A minibinder for a methylated-DNA–protein-cysteine S-methyltransferase

A tyrosine stands out from one helix of this Acidobacteriota protein, a methylated-DNA–protein-cysteine S-methyltransferase, offering a ring to lie against and a hydroxyl for hydrogen bonding. All structures and binding effects described here were predicted by models and are not experimental findings.

Target sequence: MAQIPWNQRVWRLVNRIPEGRVASYGQIARLLGEPRKARHVGYALAATPPGLIIPWQRVVNGQGRISFPEHSEKYRRQRGKLEDEGVEFSESGRINLRLFGWQPEG

Starting binder, 82 residues: SILDAFNDFKENGGPPTPEMRRAMARMFREYLRRIGGSSSSSSDEEEDEAAVASMSDAELRGMLRSIAEYFEDPEELARLAQ

Modelled complex:
């Protein structure tokens, strides 16, 4: 019986983030039982195979910010997707995690 | 060169060599350091290399896409590959 690899565990959990909600890299790592591996959540998202559709846009850093530089195309795409889902950004580019943070239920 | 190896992998579709996988690990670690604020640890280096070394070809293609999307300037990407 095969052990589920880390990247697949990340993708499965990220798929559970509801539309209009966000989770931080650290939150994902903690939910998977590996609180020190937030960077490896980043690796898993970056390594999503072509053709696999996951809501990667719903993952932000612990300050509620998109991790990409604001001048980059990736930043604009992520922000646009989140805004289309109803997520609001402050003037400084921060998402209020108390309002938009994912609170998964068991 | 590492850029030549990326082009061969993209065009030919064969499995990347162990050397190419290690280069990808270095390159992506640098990428994450730049977007994440430059914190680094030598113990993380081995874990990062192991994580990339275990990736499938499809996952590595995803990483290449992510790097290309982030680094819009090919000259900057070439510098990172060195």
């Amino acid at each position: 019986m095969a052990q589920i690899p880390w990247n697949q565990r990340v993708w499965r959990l990220v798929n559970r983030i509801p539309e209009g909600r966000v989770a931080s890299y650290g939150q994902i790592a903690r939910l998977l039982g590996e609180p020190r591996k937030a960077r490896h959540v980043g690796y898993a998202l970056a390594a999503t195979p072509p053709g696999l559709i996951i809501p990667w846009q719903r993952v932000v850093n612990g300050q509620g910010r998109i991790s990409f530089p604001e001048h980059s195309e990736k930043y604009r795409r992520q922000r646009g997707k989140l805004e289309d889902e109803g997520v609001e950004f402050s003037e400084s580019g921060r998402i209020n995690l108390r309002l938009f943070g994912w609170q998964p239920e068991g | 060169s590492i850029l030549d190896a990326f082009n061969d992998f993209k065009e030919n579709g064969g499995p990347p060599t162990p050397e190419m996988r290690r280069a990808m690990a270095r390159m992506f670690r640098e990428y994450l350091r730049r977007i994440g604020g430059s914190s680094s640890s030598s113990s993380d280096e081995e874990e990062d290399e192991a994580a990339v070394a275990s990736m499938s070809d499809a996952e590595l293609r995803g990483m290449l896409r992510s790097i290309a999307e982030y680094f819009e300037d090919p000259e900057e990407l070439a510098r990172l590959a060195q």

The tyrosine, Y43, shared its target helix with R39, G42, A46 and A47. Each candidate carried substitutions in the binder and was compared with the incumbent, the best design up to that point.

The first candidate combined M55W and E59D and ranked far lower. The binder's loop methionine had rested on target A47, while E59, in the fourth helix, had hydrogen-bonded to target N7 and lain against W11. No reliable pose emerged. The bulkier ring, the shorter acid or both may have been responsible.

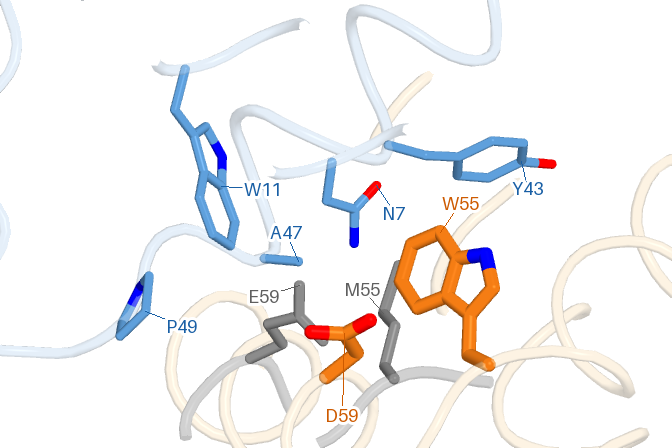
M55W and E59D near target N7, W11 and A47, with old side chains in gray, new ones in orange and target residues in blue. Only one of the repeated predictions is pictured each time, with dashes for its possible hydrogen bonds; a bond that most other predictions lack is treated as absent in the text.

E69D, in the fourth helix, left the ranking essentially unchanged. Glutamate had formed a salt bridge with target K74, whereas the shorter aspartate made no lasting contact. That bridge appeared to contribute little.

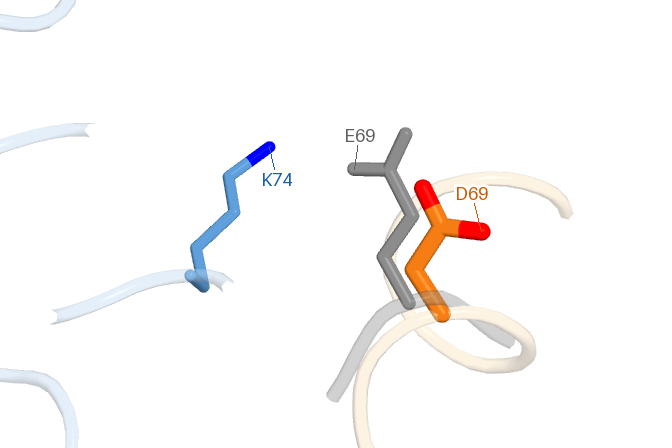
E69D beside target K74.

With D48M in the third helix, predicted affinity held about level. Aspartate had paired with target R39 and both hydrogen-bonded to and leaned on Y43. Methionine kept only the nonpolar contact with Y43, which perhaps compensated for the lost polar bonds.

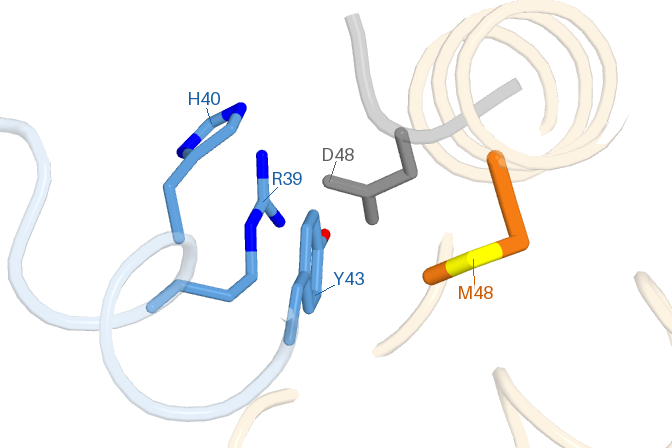
D48M with target R39, H40 and Y43.

R29W with D48N ranked much worse. Binder R29, in the second helix, had only grazed target Y43, and asparagine removed the charge that D48 presented to R39. The complex could not be modelled with confidence. Since methionine had been tolerated at 48, charge loss alone seemed an insufficient explanation, though neither substitution was tested separately.

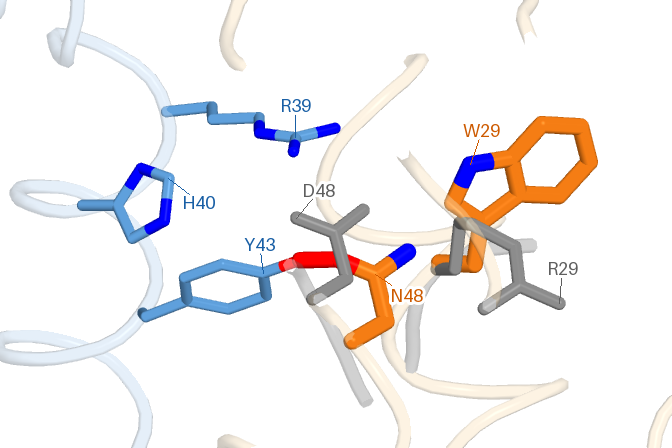
R29W and D48N near target R39, H40 and Y43.

For D44F and E59F together, the predicted effect was strongly negative. Phenylalanine can supply neither the salt bridge from the binder's loop residue D44 to target R39 nor the hydrogen bond from E59 to target N7. With no dependable pose, the two losses could not be weighed.

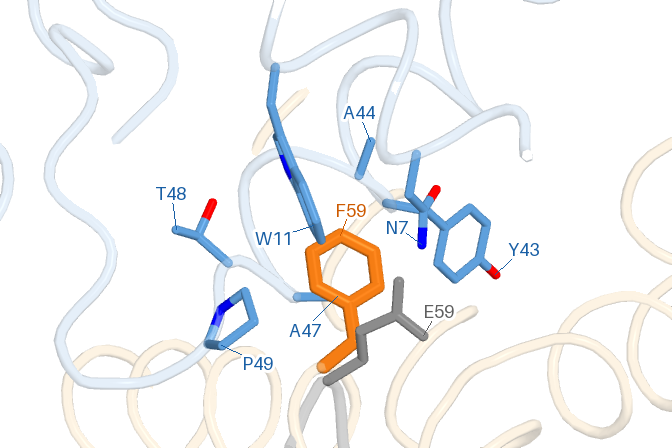
E59F laid onto the earlier design's pose, near target N7, W11 and A47.

L32M with S42E ranked higher and became the incumbent. In the second helix, leucine had touched target Y43, and the longer, unbranched methionine reached G42 as well. Glycine leaves room on a helix surface that a flexible side chain may fill. Binder loop position 42 made no persistent contact before or after, although its share of the gain was not isolated.

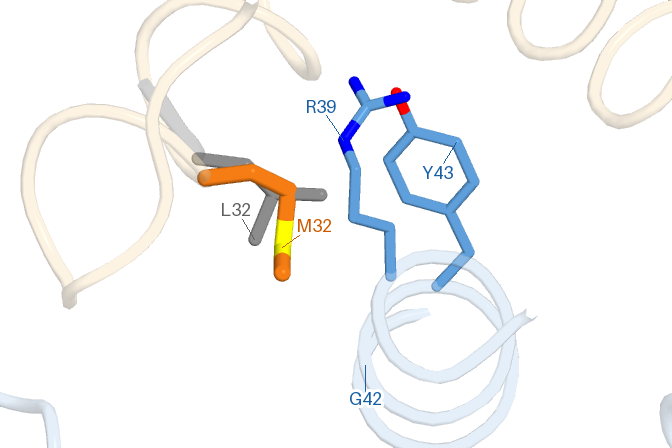
L32M against target R39, G42 and Y43.

S43T made no appreciable difference to the ranking. Neither serine nor threonine at this binder loop position engaged the target steadily, so the added methyl group had no evident partner.

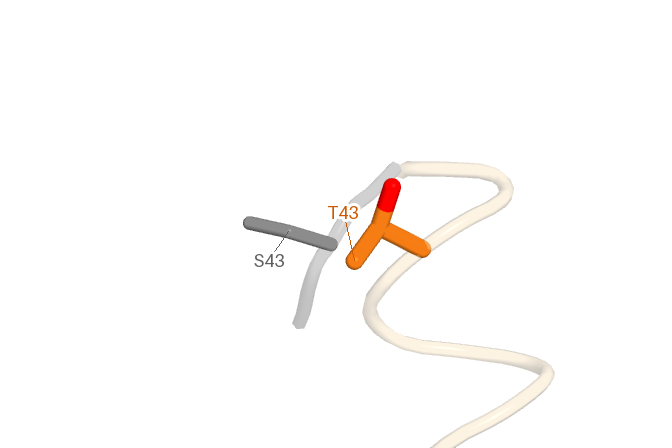
S43T, with no target residue close enough to be drawn.

Predicted affinity decreased sharply with M55E alone. The binder's methionine had covered target A47, and with glutamate no credible pose was found. An alanine methyl group offers nothing to offset the cost of stripping water from a carboxylate. Together with the earlier tryptophan candidate, this suggested a need for a nonpolar side chain of moderate size.

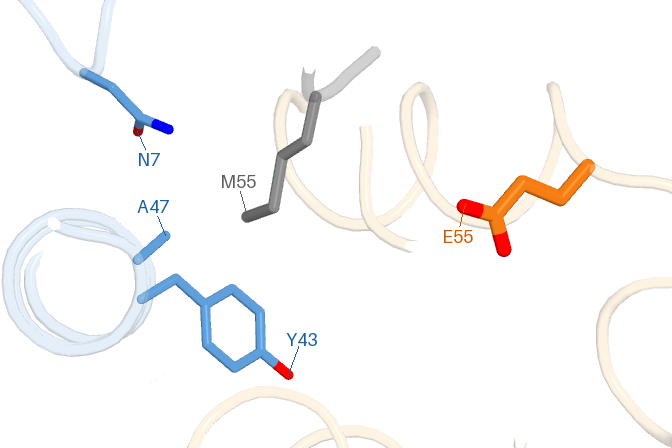
M55E laid onto the earlier design's pose, near target N7, Y43 and A47.

The candidate bearing F28K and E59K ranked far lower. One substitution put a charge where a ring on the second helix had lain across target Y43 and A46. The other reversed the charge facing target N7 and W11. The binder's placement became uncertain, as in every candidate that replaced E59, but each of those also carried another substitution.

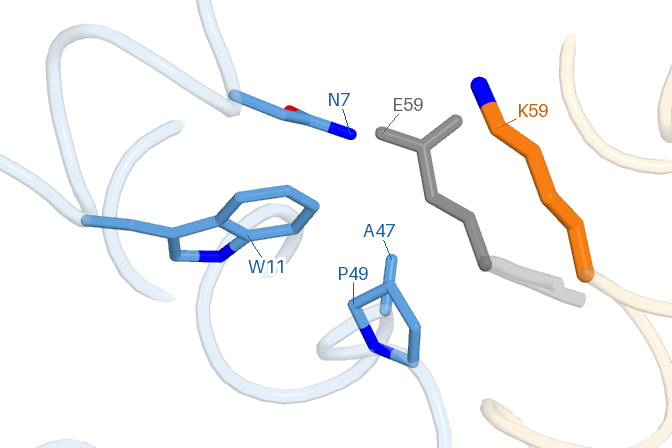
E59K near target N7, W11, A47 and P49.

On its own, M63K made the modelled interface deteriorate severely. This fourth-helix methionine had sat on target A47, with its backbone hydrogen-bonded to that of A46. The lysine variant had no well-defined pose, plausibly because its charge could not be accommodated against the nonpolar alanine patch.

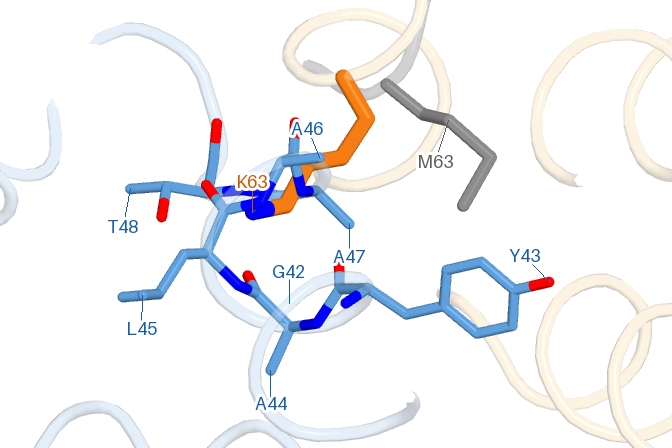
M63K laid onto the earlier design's pose, near target Y43, A46 and A47.

P15E combined with S43T ranked alongside the incumbent. Both positions lay in binder loops and lacked stable target contacts with either the old or the new residues, consistent with the neutral result.

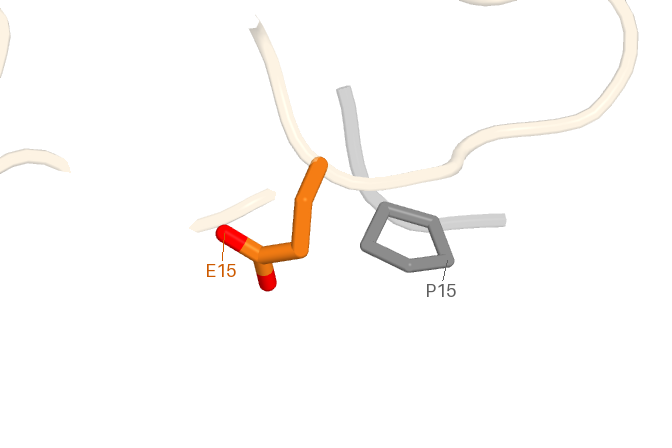
P15E, with no target residue near enough to be shown.

M32L with D44I had a negative predicted effect. Isoleucine still touched target R39 but could not form the aspartate's salt bridge. Leucine this time reached both target G42 and Y43, as methionine had, so contact with G42 could not by itself explain any advantage of methionine. Either substitution may have contributed.

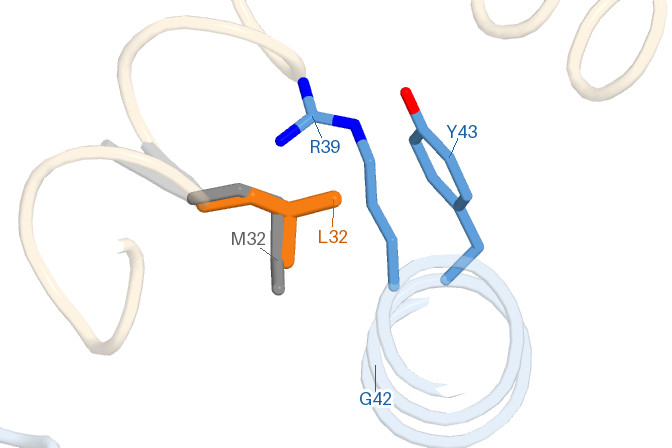
M32L beside target R39, G42 and Y43.

F28E and M32Y together ranked worse, and the binder adopted a different pose. Glutamate gave up the phenylalanine's contact with target A46, stayed against Y43, and gained a hydrogen bond to it and a salt bridge with R39. Tyrosine at binder position 32 met R39 instead of G42 and Y43. The new polar bonds apparently did not repay the disturbed packing.

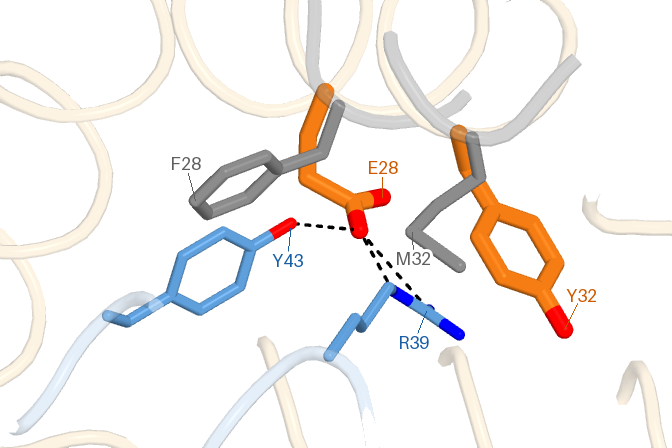
F28E and M32Y with target R39 and Y43, the old binder laid onto the new pose.

Pairing D44E with R61W left predicted affinity about where it was. Glutamate remained against target R39 without the salt bridge, and in the fourth helix tryptophan took over the arginine's contact with target P50. Unless the effects cancelled, the bridge from binder position 44 was dispensable, which made its loss a doubtful explanation for the decline of the D44I candidate.

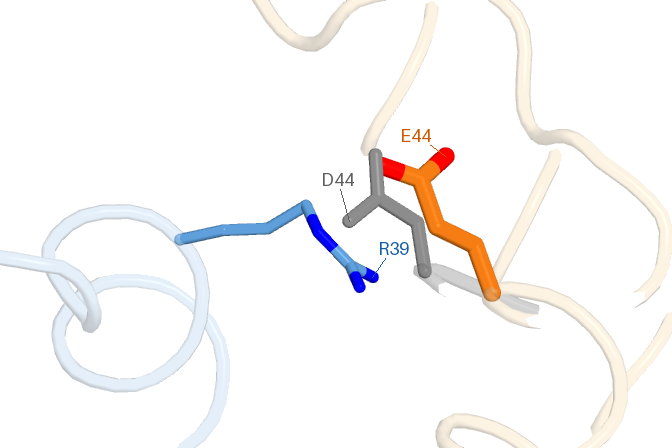
D44E next to target R39.

The modelled interface deteriorated with F28Y and M32L. Tyrosine kept the ring's contacts with target Y43 and A46 and added a hydrogen bond to the G42 backbone, while leucine touched only Y43. Binder E69 also gained a salt bridge with target R77. These gains did not account for the decline. Both candidates that restored leucine had now ranked lower, hinting at a preference for methionine.

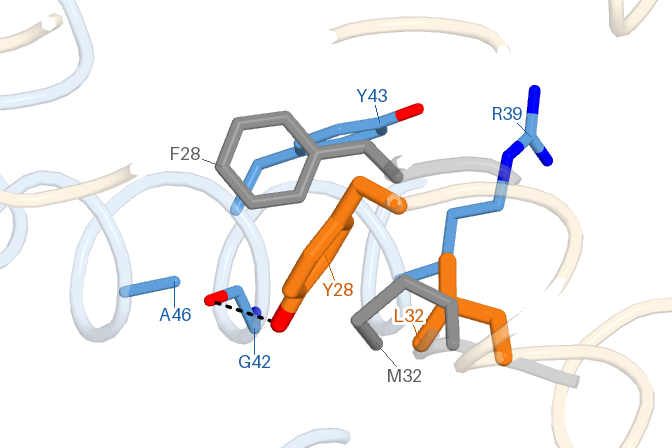
F28Y and M32L with target R39, G42, Y43 and A46.

Predicted affinity increased with F28A and G62S, and this candidate became the incumbent. Alanine retained contact with target Y43 but not A46. In the fourth helix, glycine had merely brushed the target, whereas serine settled against A47 and hydrogen-bonded to the T48 backbone. Binder A58 lost its contact with target P49, and binder E69 its bridge to K74. Serine may have anchored the helix, or alanine may have allowed a closer fit. Their contributions were not separated, but the ring at binder position 28 was evidently not required.

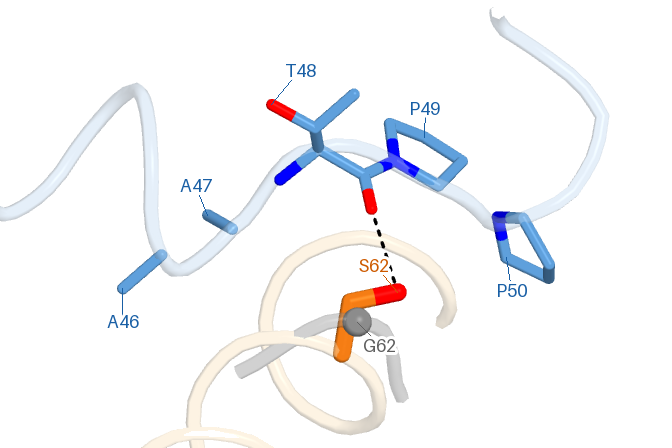
G62S near target A46, A47, T48 and P49.

I35R ranked higher still and was carried forward. In the incumbent, this second-helix isoleucine had rested on target S67. Arginine kept that contact, extended onto F68 and hydrogen-bonded to Y25 and S67. Its long stem and hydrogen-donating tip probably suited this mixture of rings and hydroxyls. Elsewhere, binder Y31 came against target A46 and binder E47 formed a salt bridge with R39.

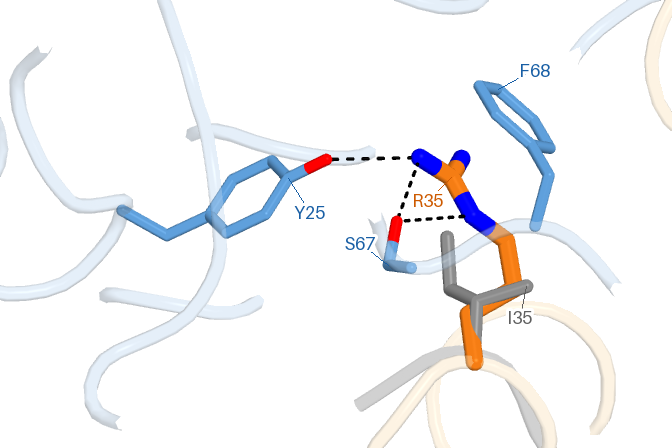
I35R with target Y25, S67 and F68.

The predicted effect of G36E with M63L was neutral. Glutamate gave a previously unengaged binder loop position contacts with target Y25 and N61. Leucine preserved the backbone bond to target A46 and the contact with A47, but lost the methionine's packing against Y43 and A46. The bridge from binder E47 to target R39 also disappeared. Gains and losses may have balanced, and leucine was tolerated in this pairing where lysine alone had not been.

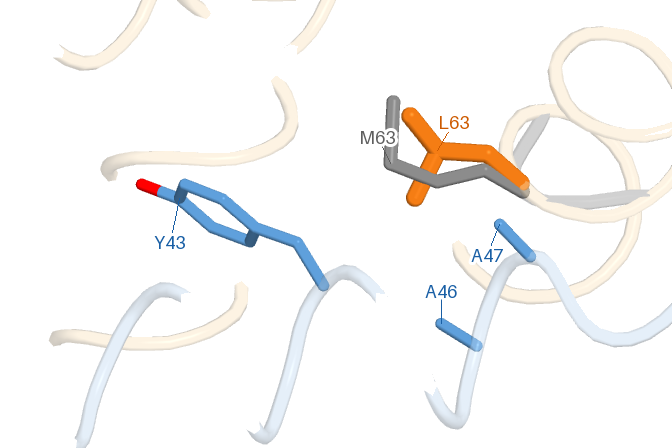
M63L against target Y43, A46 and A47.

The best design overall was therefore the I35R candidate, which also carried L32M, S42E, F28A and G62S. It ranked far higher than the starting binder, and its interface was predicted with confidence.

Final binder: SILDAFNDFKENGGPPTPEMRRAMARMAREYMRRRGGSSSSESDEEEDEAAVASMSDAELRSMLRSIAEYFEDPEELARLAQ

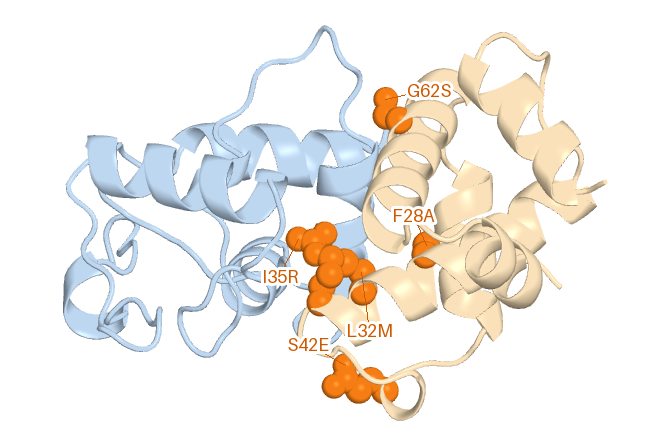
The whole final complex, with the target in pale blue, the binder in pale orange and side chains that differ from the start as orange spheres.

The predictions favored a binder that covered the target's Y43, A46 and A47 with nonpolar side chains and surrounded them with polar contacts. Methionine suited binder positions 55 and 63, with leucine a possible alternative at 63, and lone substitutions to a charged residue at either were the clearest changes to avoid. Arginine at binder position 35, reaching target Y25, S67 and F68, was the only gain traced to a single substitution. Methionine at 32, alanine at 28 and serine at 62 were favored on the evidence of paired changes, while candidates with lysine, glutamate or tyrosine at 28 fared worse.

The predictions also supported keeping binder E59 against target N7 and W11, although it was never replaced alone. Binder S66, hydrogen-bonded to the target's A46 backbone, and Y70, against target P69, persisted untested. Acids at binder positions 47 and 48 complemented target R39, but the salt bridges from binder positions 48 and 69 could each be given up with little predicted cost.